# Designing a nanobody against an MbtH-like protein

The target is an MbtH-like domain-containing protein from Streptomycetaceae, and the sequence used here may be one domain of it. The binder is a nanobody (VHH) of 126 residues.

Target sequence: MTTTSNTTSSNGTGAAGEPLVRVAEFRTDSRYRLVHFKDEGWKPLAPEEFEPEVKHHYPDLDPHDPVRVHWDDRPWQWPTWHPGEA

Starting nanobody: QVQLVESGGGLVQAGGSLRLSCAASGRIFMVIEMGWYRQAPGKQRELVAAISSRGRIEYGDFVKGRFTISRGNAKNTVYLQMNSLSVEDTAVYYCAAEVLTDKPSPGRPPSQYYYWGQGTQVTVSS

Computed backbone of the complex, before any changes:
């Protein structure tokens, strides 16, 4: 079996396949984005946690790669909601 | 289907300490964050402290190092240690939690909701 991932050209593999990282829709009623890692599932991440967590799962992945890191909407934005403001 | 039960409130003299506890139970896949909010008569509810499932902590500005939030050994339990209390700390203290209530499926994020406890009165006398 050939390695069909573009891991030998790690940035290229993301262009051809499913994203390794998916960020769910922005929600105004949370302080987190839900982030899916293909091999682990959904996790809630704060803004400062995102890049370290991506690198933890995929050390060779550029977190700014728009093909392998897919945002459902509002790339690189986090909600500023506080429950007490209601 | 999620219930938050607070305990530990009461009457205390200024300069004293109290420890609040909160436990979440019910239909819980994962607790993302738990925290404490307070509301005094005529004032808006304000953040006291919050702690995430990953250990991220945030305090309201008025806390100024006097309070400490922590997670307990029991799942879905949070504590608030309140020291150096003053009359301005008199309020109802509410536990709150952000909860994932269902098991996720591939391609569908889990449902997330905020839940509130009934509140526990803290009264600081001079």
């Amino acid at each position: 079996m050939t390695t069909t991932s573009n891991t030998t050209s790690s940035n290229g593999t993301g262009a051809a396949g499913e994203p390794l990282v998916r960020v769910a829709e922005f929600r105004t009623d949370s302080r987190y984005r839900l982030v899916h890692f293909k091999d682990e599932g959904w996790k809630p991440l704060a803004p400062e946690e995102f890049e370290p967590e991506v690198k933890h799962h995929y050390p060779d992945l550029d977190p700014h790669d728009p093909v392998r890191v897919h945002w459902d909407d509002r790339p690189w934005q986090w909600p500023t909601w506080h429950p007490g403001e209601a | 289907q999620v219930q938050l039960v607070e305990s530990g409130g009461g009457l205390v003299q200024a300069g004293g300490s109290l420890r609040l506890s909160c436990a979440a139970s019910g239909r819980i896949f994962m607790v993302i964050e738990m925290g404490w909010y307070r509301q005094a008569p005529g004032k808006q509810r304000e953040l006291v402290a919050a702690i995430s499932s990953r250990g991220r902590i945030e305090y309201g500005d008025f806390v100024k190092g006097r309070f400490t939030i922590s997670r307990g050994n029991a799942k879905n339990t949070v504590y608030l240690q309140m020291n150096s209390l003053s009359v301005e700390d008199t309020a109802v203290y509410y536990c709150a939690a952000e909860v994932l209530t269902d098991k996720p499926s591939p391609g569908r994020p889990p449902s997330q909701y905020y839940y509130w406890g009934q509140g526990t009165q803290v009264t600081v006398s001079s």

The site on the target includes a polar loop (Arg27, Asp29, Ser30, Arg31, Tyr32), a largely hydrophobic strand surface (Leu34, Trp42, Pro44, Leu45), an acidic helical stretch (Glu48, Glu49, Glu53) and the segment around Pro83. Residues are numbered sequentially along each chain, without an antibody numbering scheme.

All structures and effects on binding described here are computed predictions, and none comes from an experiment. Each step makes one or two replacements in the working design, meaning the best nanobody so far, and is judged against it.

## Step 1: G107Y and S111P

Together, the CDR3 replacements G107Y and S111P are predicted to be neutral. Gly107 makes a backbone hydrogen bond to the target's Arg22, whereas Tyr107 only grazes that residue. Position 111 has no lasting contact as serine or proline. The hydrogen bond seems dispensable, although the two replacements could mask each other's effects. Neither is kept.

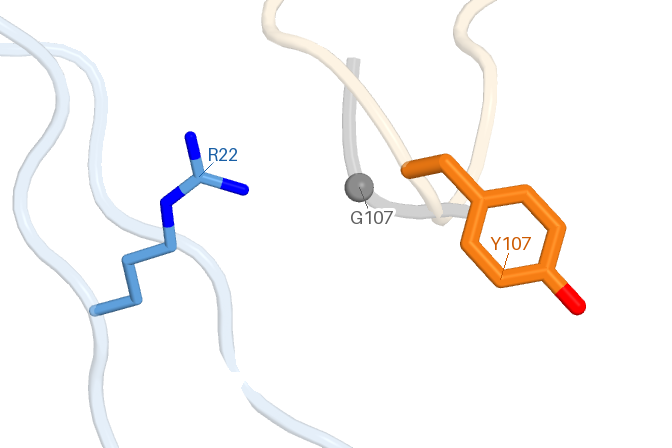
G107Y beside the target's Arg22, with the old side chain in gray, the new one in orange and the target in blue. Here and below, any dashes link polar atoms that lie close in one sampled model; the discussion ignores those that don't recur across predictions.

## Step 2: Y114M

Y114M, in CDR3, is also predicted to be neutral and is set aside. Tyr114 rests against the target's Trp81 and Pro83, while methionine holds only Trp81. Its long, flexible, nonpolar side chain may cover enough of this surface to stand in for the ring.

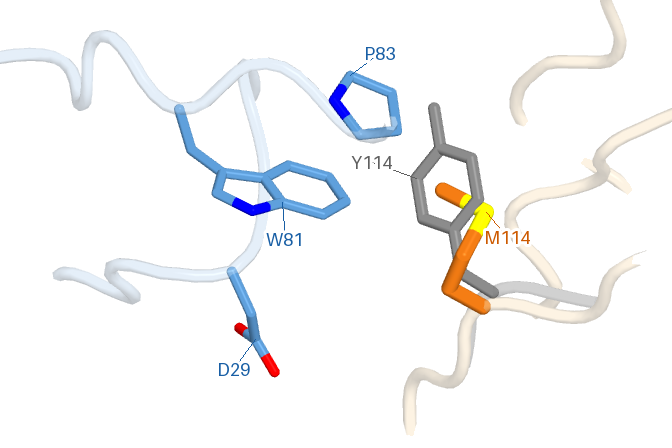
Y114M with the target's Asp29, Trp81 and Pro83.

## Step 3: Y114L

Y114L is predicted to be strongly deleterious, so tyrosine stays. Where Tyr114 lies against the target's Trp81 and Pro83, the leucine variant cannot be placed reliably on the target at all. Since methionine is tolerated, hydrophobicity alone seems insufficient, and the shorter, branched leucine may lack the necessary reach or shape.

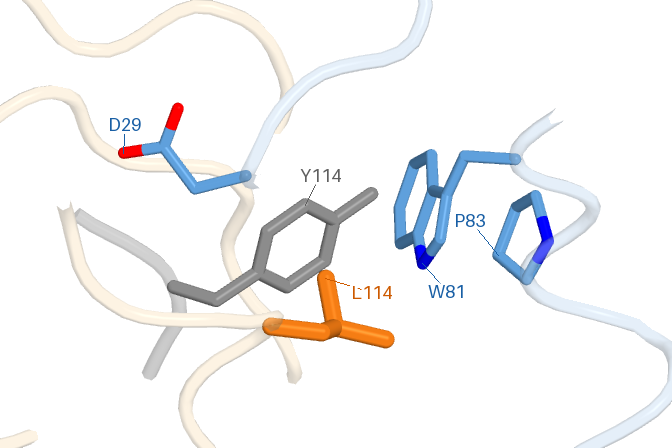
Y114L with the target's Asp29, Trp81 and Pro83.

## Step 4: S53Y

The CDR2 replacement S53Y is predicted to be beneficial and enters the working design. Ser53 hardly reaches the target's Pro44, but Tyr53 lies against it and hydrogen bonds to its backbone. Aromatic rings pair well with proline, and tyrosine also carries a hydrogen bond donor, which probably explains the gain. Elsewhere, the binder's framework residues Tyr37 and Trp116 pick up contact with the target's Gly84.

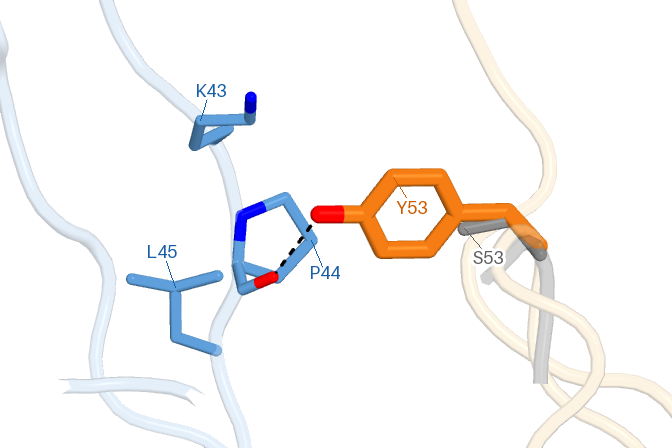
S53Y next to the target's Lys43, Pro44 and Leu45.

## Step 5: Y114F

Y114F is predicted to be neutral and is not carried forward. Phenylalanine meets the target's Trp81 and Pro83 as tyrosine does, although the binder's Tyr37 loses touch with the target's Gly84. This suggests that the ring does the work at position 114 and the hydroxyl adds little.

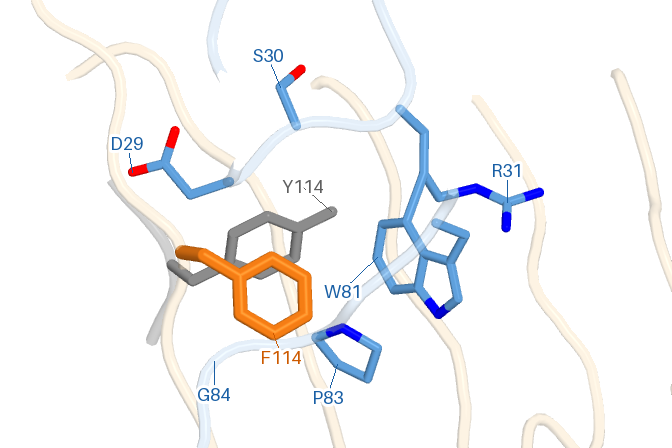
Y114F among target residues including Trp81, Pro83 and Gly84.

## Step 6: G107S and Y114E

The combination of G107S and Y114E is predicted to be strongly deleterious, and both are dropped. Beforehand, Gly107 brushes the target's Arg22 and Tyr114 covers its Trp81 and Pro83. Afterwards, the modelled complex is too uncertain to read. A charge facing that nonpolar patch is a plausible cause, but neither replacement is tried alone.

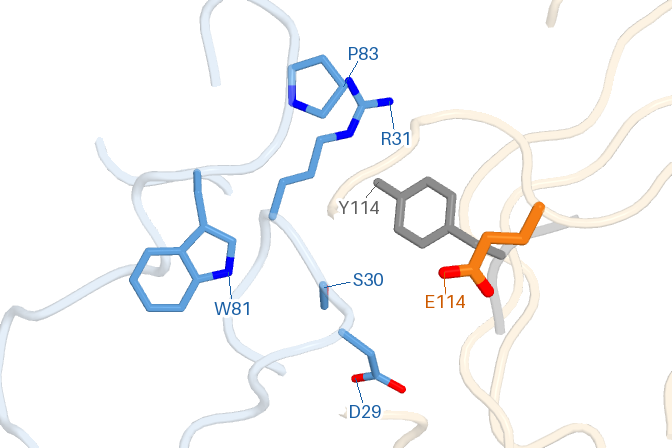
Y114E with target residues including Asp29, Trp81 and Pro83.

## Step 7: E98T

In CDR3, E98T is predicted to be deleterious and is rejected. Glu98 touches the target's Ser30 and hydrogen bonds to it, while Thr98 finds no stable partner. Threonine is shorter and has no carboxylate, so it probably cannot sustain that bond. Other contacts go too, including the hydrogen bond from the binder's Tyr53 to the backbone of the target's Pro44.

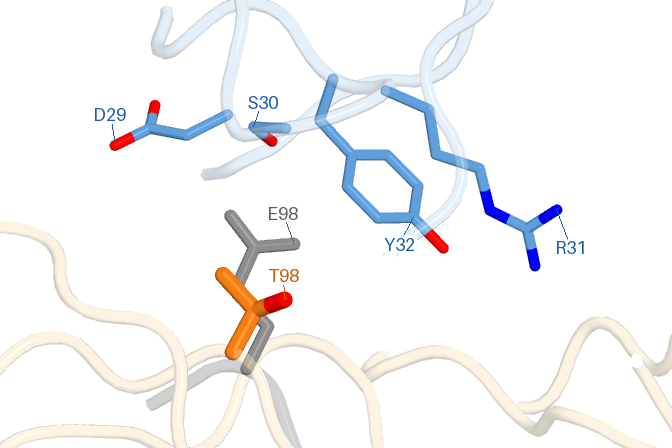
E98T beside the target loop from Asp29 to Tyr32.

## Step 8: Y53E

Y53E is predicted to be deleterious, and the working design keeps Tyr53. Glutamate loses both the packing and the backbone hydrogen bond at the target's Pro44 and makes no lasting contact of its own. A carboxylate is presumably a poor match for a nonpolar proline ring. A new contact between the binder's Pro109 and the target's Arg22 does not make up the loss.

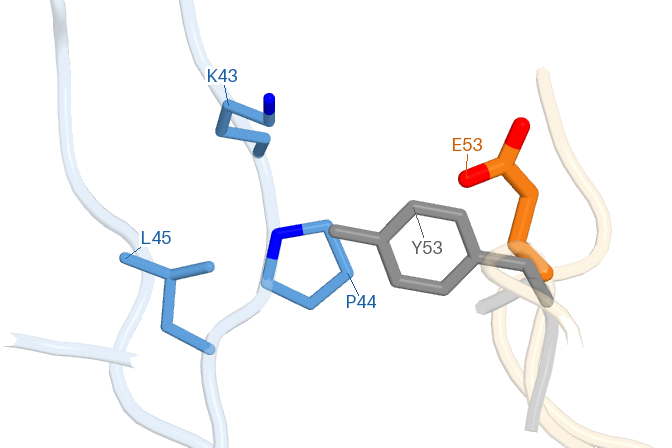
Y53E next to the target's Lys43, Pro44 and Leu45.

## Step 9: E98D and P106S

The CDR3 pair E98D and P106S is predicted to be beneficial, and both are carried forward. Asp98 keeps the hydrogen bond to the target's Ser30, though without glutamate's packing in this model. Pro106 skims the target's Arg22, His36 and Trp42, and Ser106 skims only His36 and Trp42.

Elsewhere, the binder's Met30 gains contact with the target's Pro44, while its Tyr37 and Gln112 part from the target's Gly84 and Leu34, respectively. These shifts do not clearly explain the gain, and this step cannot assign it to either replacement.

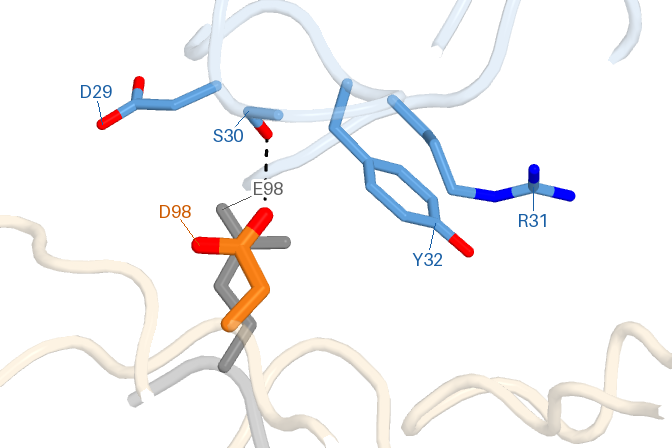
E98D beside the target's Asp29, Ser30, Arg31 and Tyr32.

## Step 10: E33F

E33F, in CDR1, is predicted to be strongly deleterious and is discarded. Glu33 forms a salt bridge with the target's Arg31, and both touches and hydrogen bonds to its Tyr32. Phe33 sits against the same residues but can make neither polar interaction. This part of the loop appears to need a polar, preferably acidic partner more than it needs bulk.

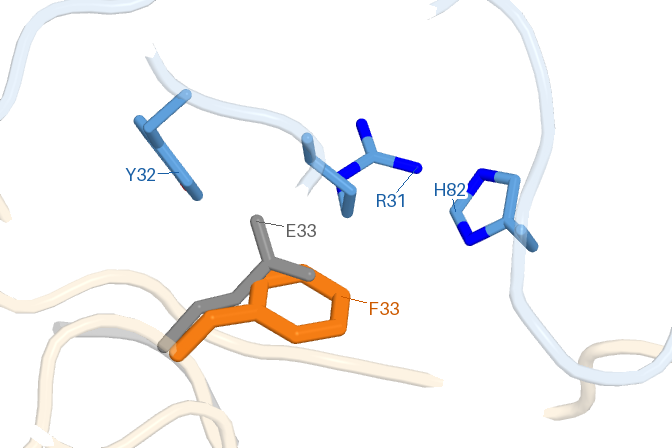
E33F with the target's Arg31, Tyr32 and His82.

## Step 11: Q112R

The CDR3 replacement Q112R is predicted to be strongly deleterious, so glutamine remains. Gln112 lies along the target's Arg27, with a backbone hydrogen bond to it and a further hydrogen bond to Ser30. The variant yields no trustworthy binding arrangement. A longer, positively charged side chain may be hard to accommodate so near a target arginine.

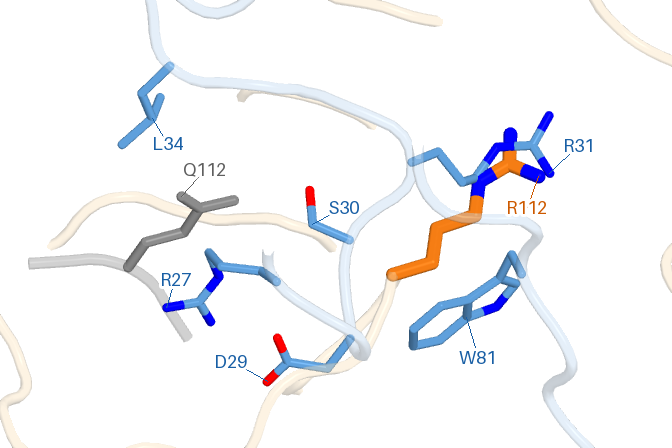
The Q112R variant laid onto the earlier design's pose, with target residues including Arg27, Ser30 and Leu34.

## Step 12: Y113G

Y113G is predicted to be beneficial and joins the working design. Tyr113, in CDR3, has only a glancing contact with the target's Arg27, and Gly113 has no persistent one, so the contacts do not account for the improvement. Removing the ring, or freeing the backbone between the binder's Gln112 and Tyr114, might let the loop settle more easily.

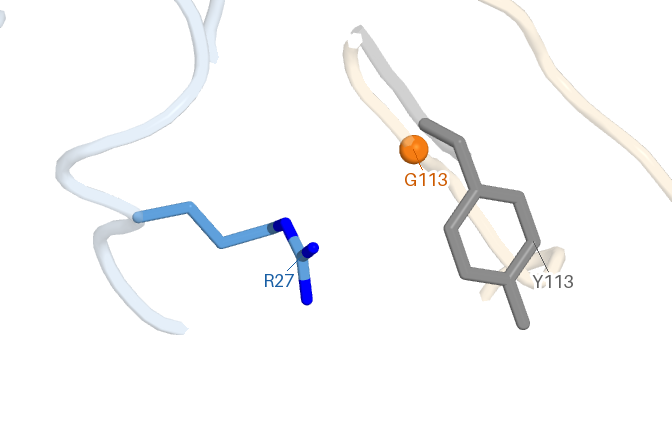
Y113G near the target's Arg27.

## Step 13: M30L

In CDR1, M30L is predicted to be beneficial and is adopted. Methionine and leucine both rest against the target's Pro44, and the only contact gained is between the binder's Glu58 and the target's His82. The cause is therefore uncertain, but leucine may offer the proline a similar nonpolar surface with less flexibility to lose.

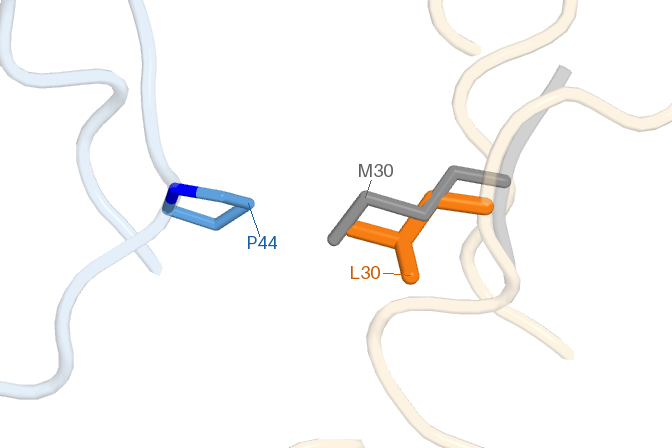
M30L next to the target's Pro44.

## Step 14: G107L

G107L is predicted to be deleterious and is not kept. Glycine and leucine alike only brush the target's Arg22, so local contacts offer no explanation. Further away, the binder's Tyr37 trades the target's His82, Gly84 and Glu85 for Pro83, and the binder's Tyr114 gains the target's Trp81, hinting at a shift in how the nanobody sits. Size alone is an unlikely cause, since tyrosine is tolerated here alongside S111P.

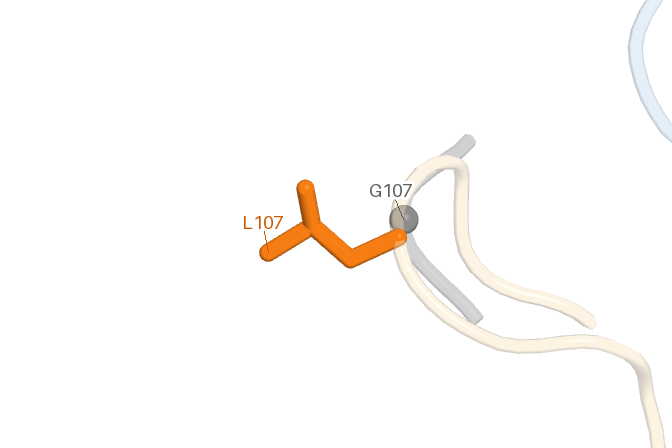
G107L, with no target residue close enough to be drawn.

## Step 15: D98G

D98G is predicted to be strongly deleterious, and aspartate stays. In the working design, Asp98 both touches the target's Ser30 and hydrogen bonds to it. Glycine does neither, and the binder's Tyr37 again leaves the target's His82, Gly84 and Glu85. Taken with E98T, this suggests that a carboxylate at position 98 helps anchor CDR3 to the polar loop.

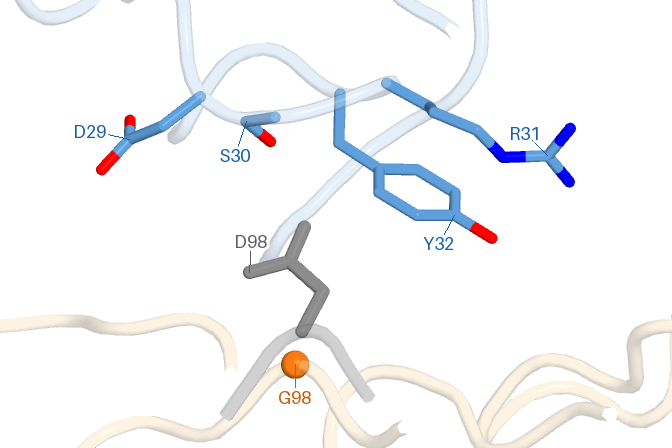
D98G beside the target loop from Asp29 to Tyr32.

## Step 16: P110R

P110R, in CDR3, is predicted to be strongly deleterious and is rejected. Pro110 nestles against the target's Leu34 and Trp42, whereas Arg110 makes no sustained contact. A compact, rigid, nonpolar ring probably suits this hydrophobic surface far better than a long charged chain, and may also hold the loop's shape. The binder's Tyr37 shifts as in step 14, and a new backbone hydrogen bond from its Ser106 to the target's Arg22 does not compensate.

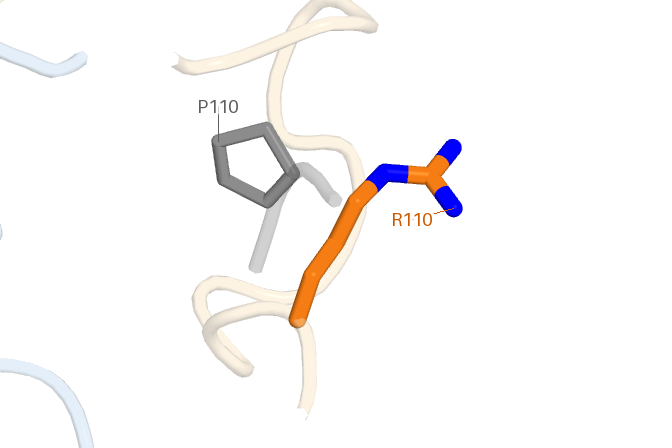
P110R with the old binder laid onto the new pose and no target residue near enough to be drawn.

## Step 17: Q112R

Applied to a working design that now includes Gly113 and Leu30, Q112R is again predicted to be strongly deleterious and is dropped. This time the contacts can be read. Arg112 keeps a hydrogen bond to the target's Ser30 and lies against Ser30 and Leu34, but loses all of glutamine's hydrogen bonding and packing with Arg27. That loss is consistent with repulsion between like charges. The binder's Tyr37 also shifts as in step 14.

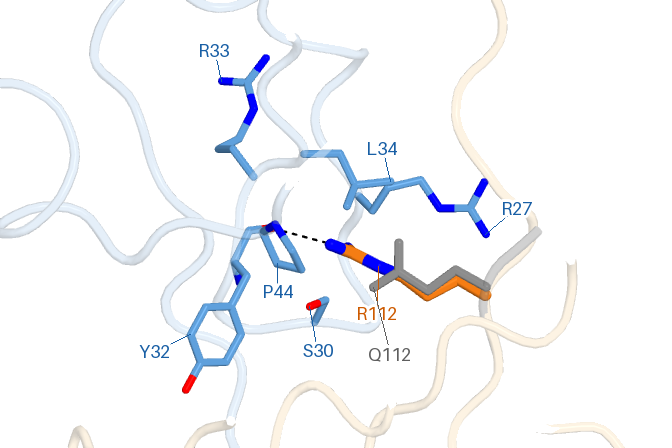
Q112R among target residues including Arg27, Ser30 and Leu34.

## Step 18: D98E

D98E, which restores the starting residue, is predicted to be deleterious, so Asp98 is retained. Both acids touch the target's Ser30 and hydrogen bond to it. With glutamate, however, the binder's Gln112 loses its backbone hydrogen bond to the target's Arg27, and the binder's Arg54 loses packing with the target's Glu53. The extra length may push nearby parts of the interface out of place. This step isolates position 98 and favors aspartate in this setting, while the contribution of P106S remains unknown.

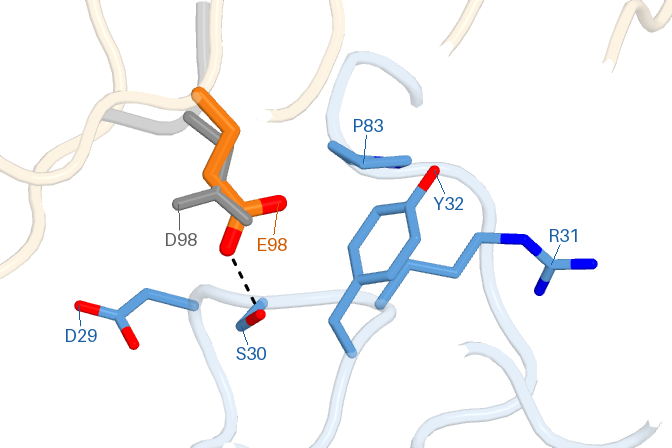
D98E with target residues including Ser30, Arg31 and Pro83.

## The final design

The best design overall is the one reached in step 13. It carries M30L, S53Y, E98D, P106S and Y113G, which together are predicted to be strongly beneficial relative to the start, and its interface is modelled with confidence.

Final nanobody: QVQLVESGGGLVQAGGSLRLSCAASGRIFLVIEMGWYRQAPGKQRELVAAISYRGRIEYGDFVKGRFTISRGNAKNTVYLQMNSLSVEDTAVYYCAADVLTDKPSSGRPPSQGYYWGQGTQVTVSS

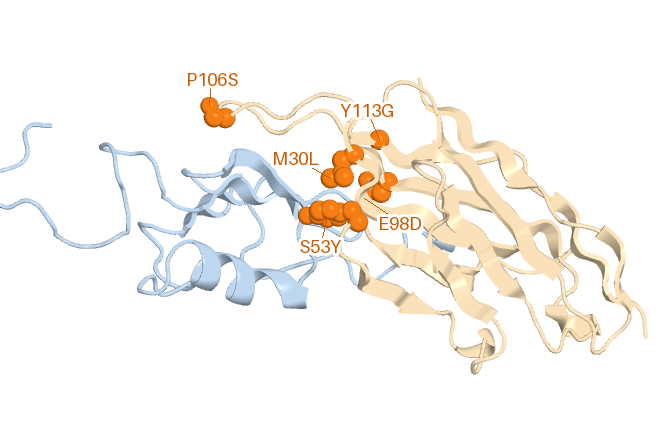
The whole final complex, with the target in pale blue, the binder in pale orange and the side chains that differ from the start as orange spheres.

## What this target wants from a binder

At the target's polar loop, the predictions favor closely fitted polar side chains. These are a short acid at binder position 98 for Ser30, glutamine at 112 for Arg27 and Ser30, and glutamate at 33 for Tyr32. In the final model, the salt bridge to the target's Arg31 comes from the binder's Glu58 and no longer from Glu33.

On the target's strands, they favor nonpolar and aromatic partners: leucine at binder position 30 and tyrosine at 53 around Pro44, and proline at 110 against Leu34 and Trp42. Binder position 114, by the target's Pro83, accepts tyrosine, phenylalanine or methionine, and glycine is preferred to tyrosine at 113.

The binder's Arg54 and Arg56 pair with the target's acidic helical stretch, and its Tyr37 covers the target's His82, Gly84 and Glu85. None of these binder residues is replaced, so their importance is inferred from contacts alone.

The predictions argue against removing the acid at binder position 33 or 98, and against arginine at 110 or 112, glutamate at 53, and leucine at 107 or 114. Glutamate at 114 is also suspect, although it is tried only together with G107S.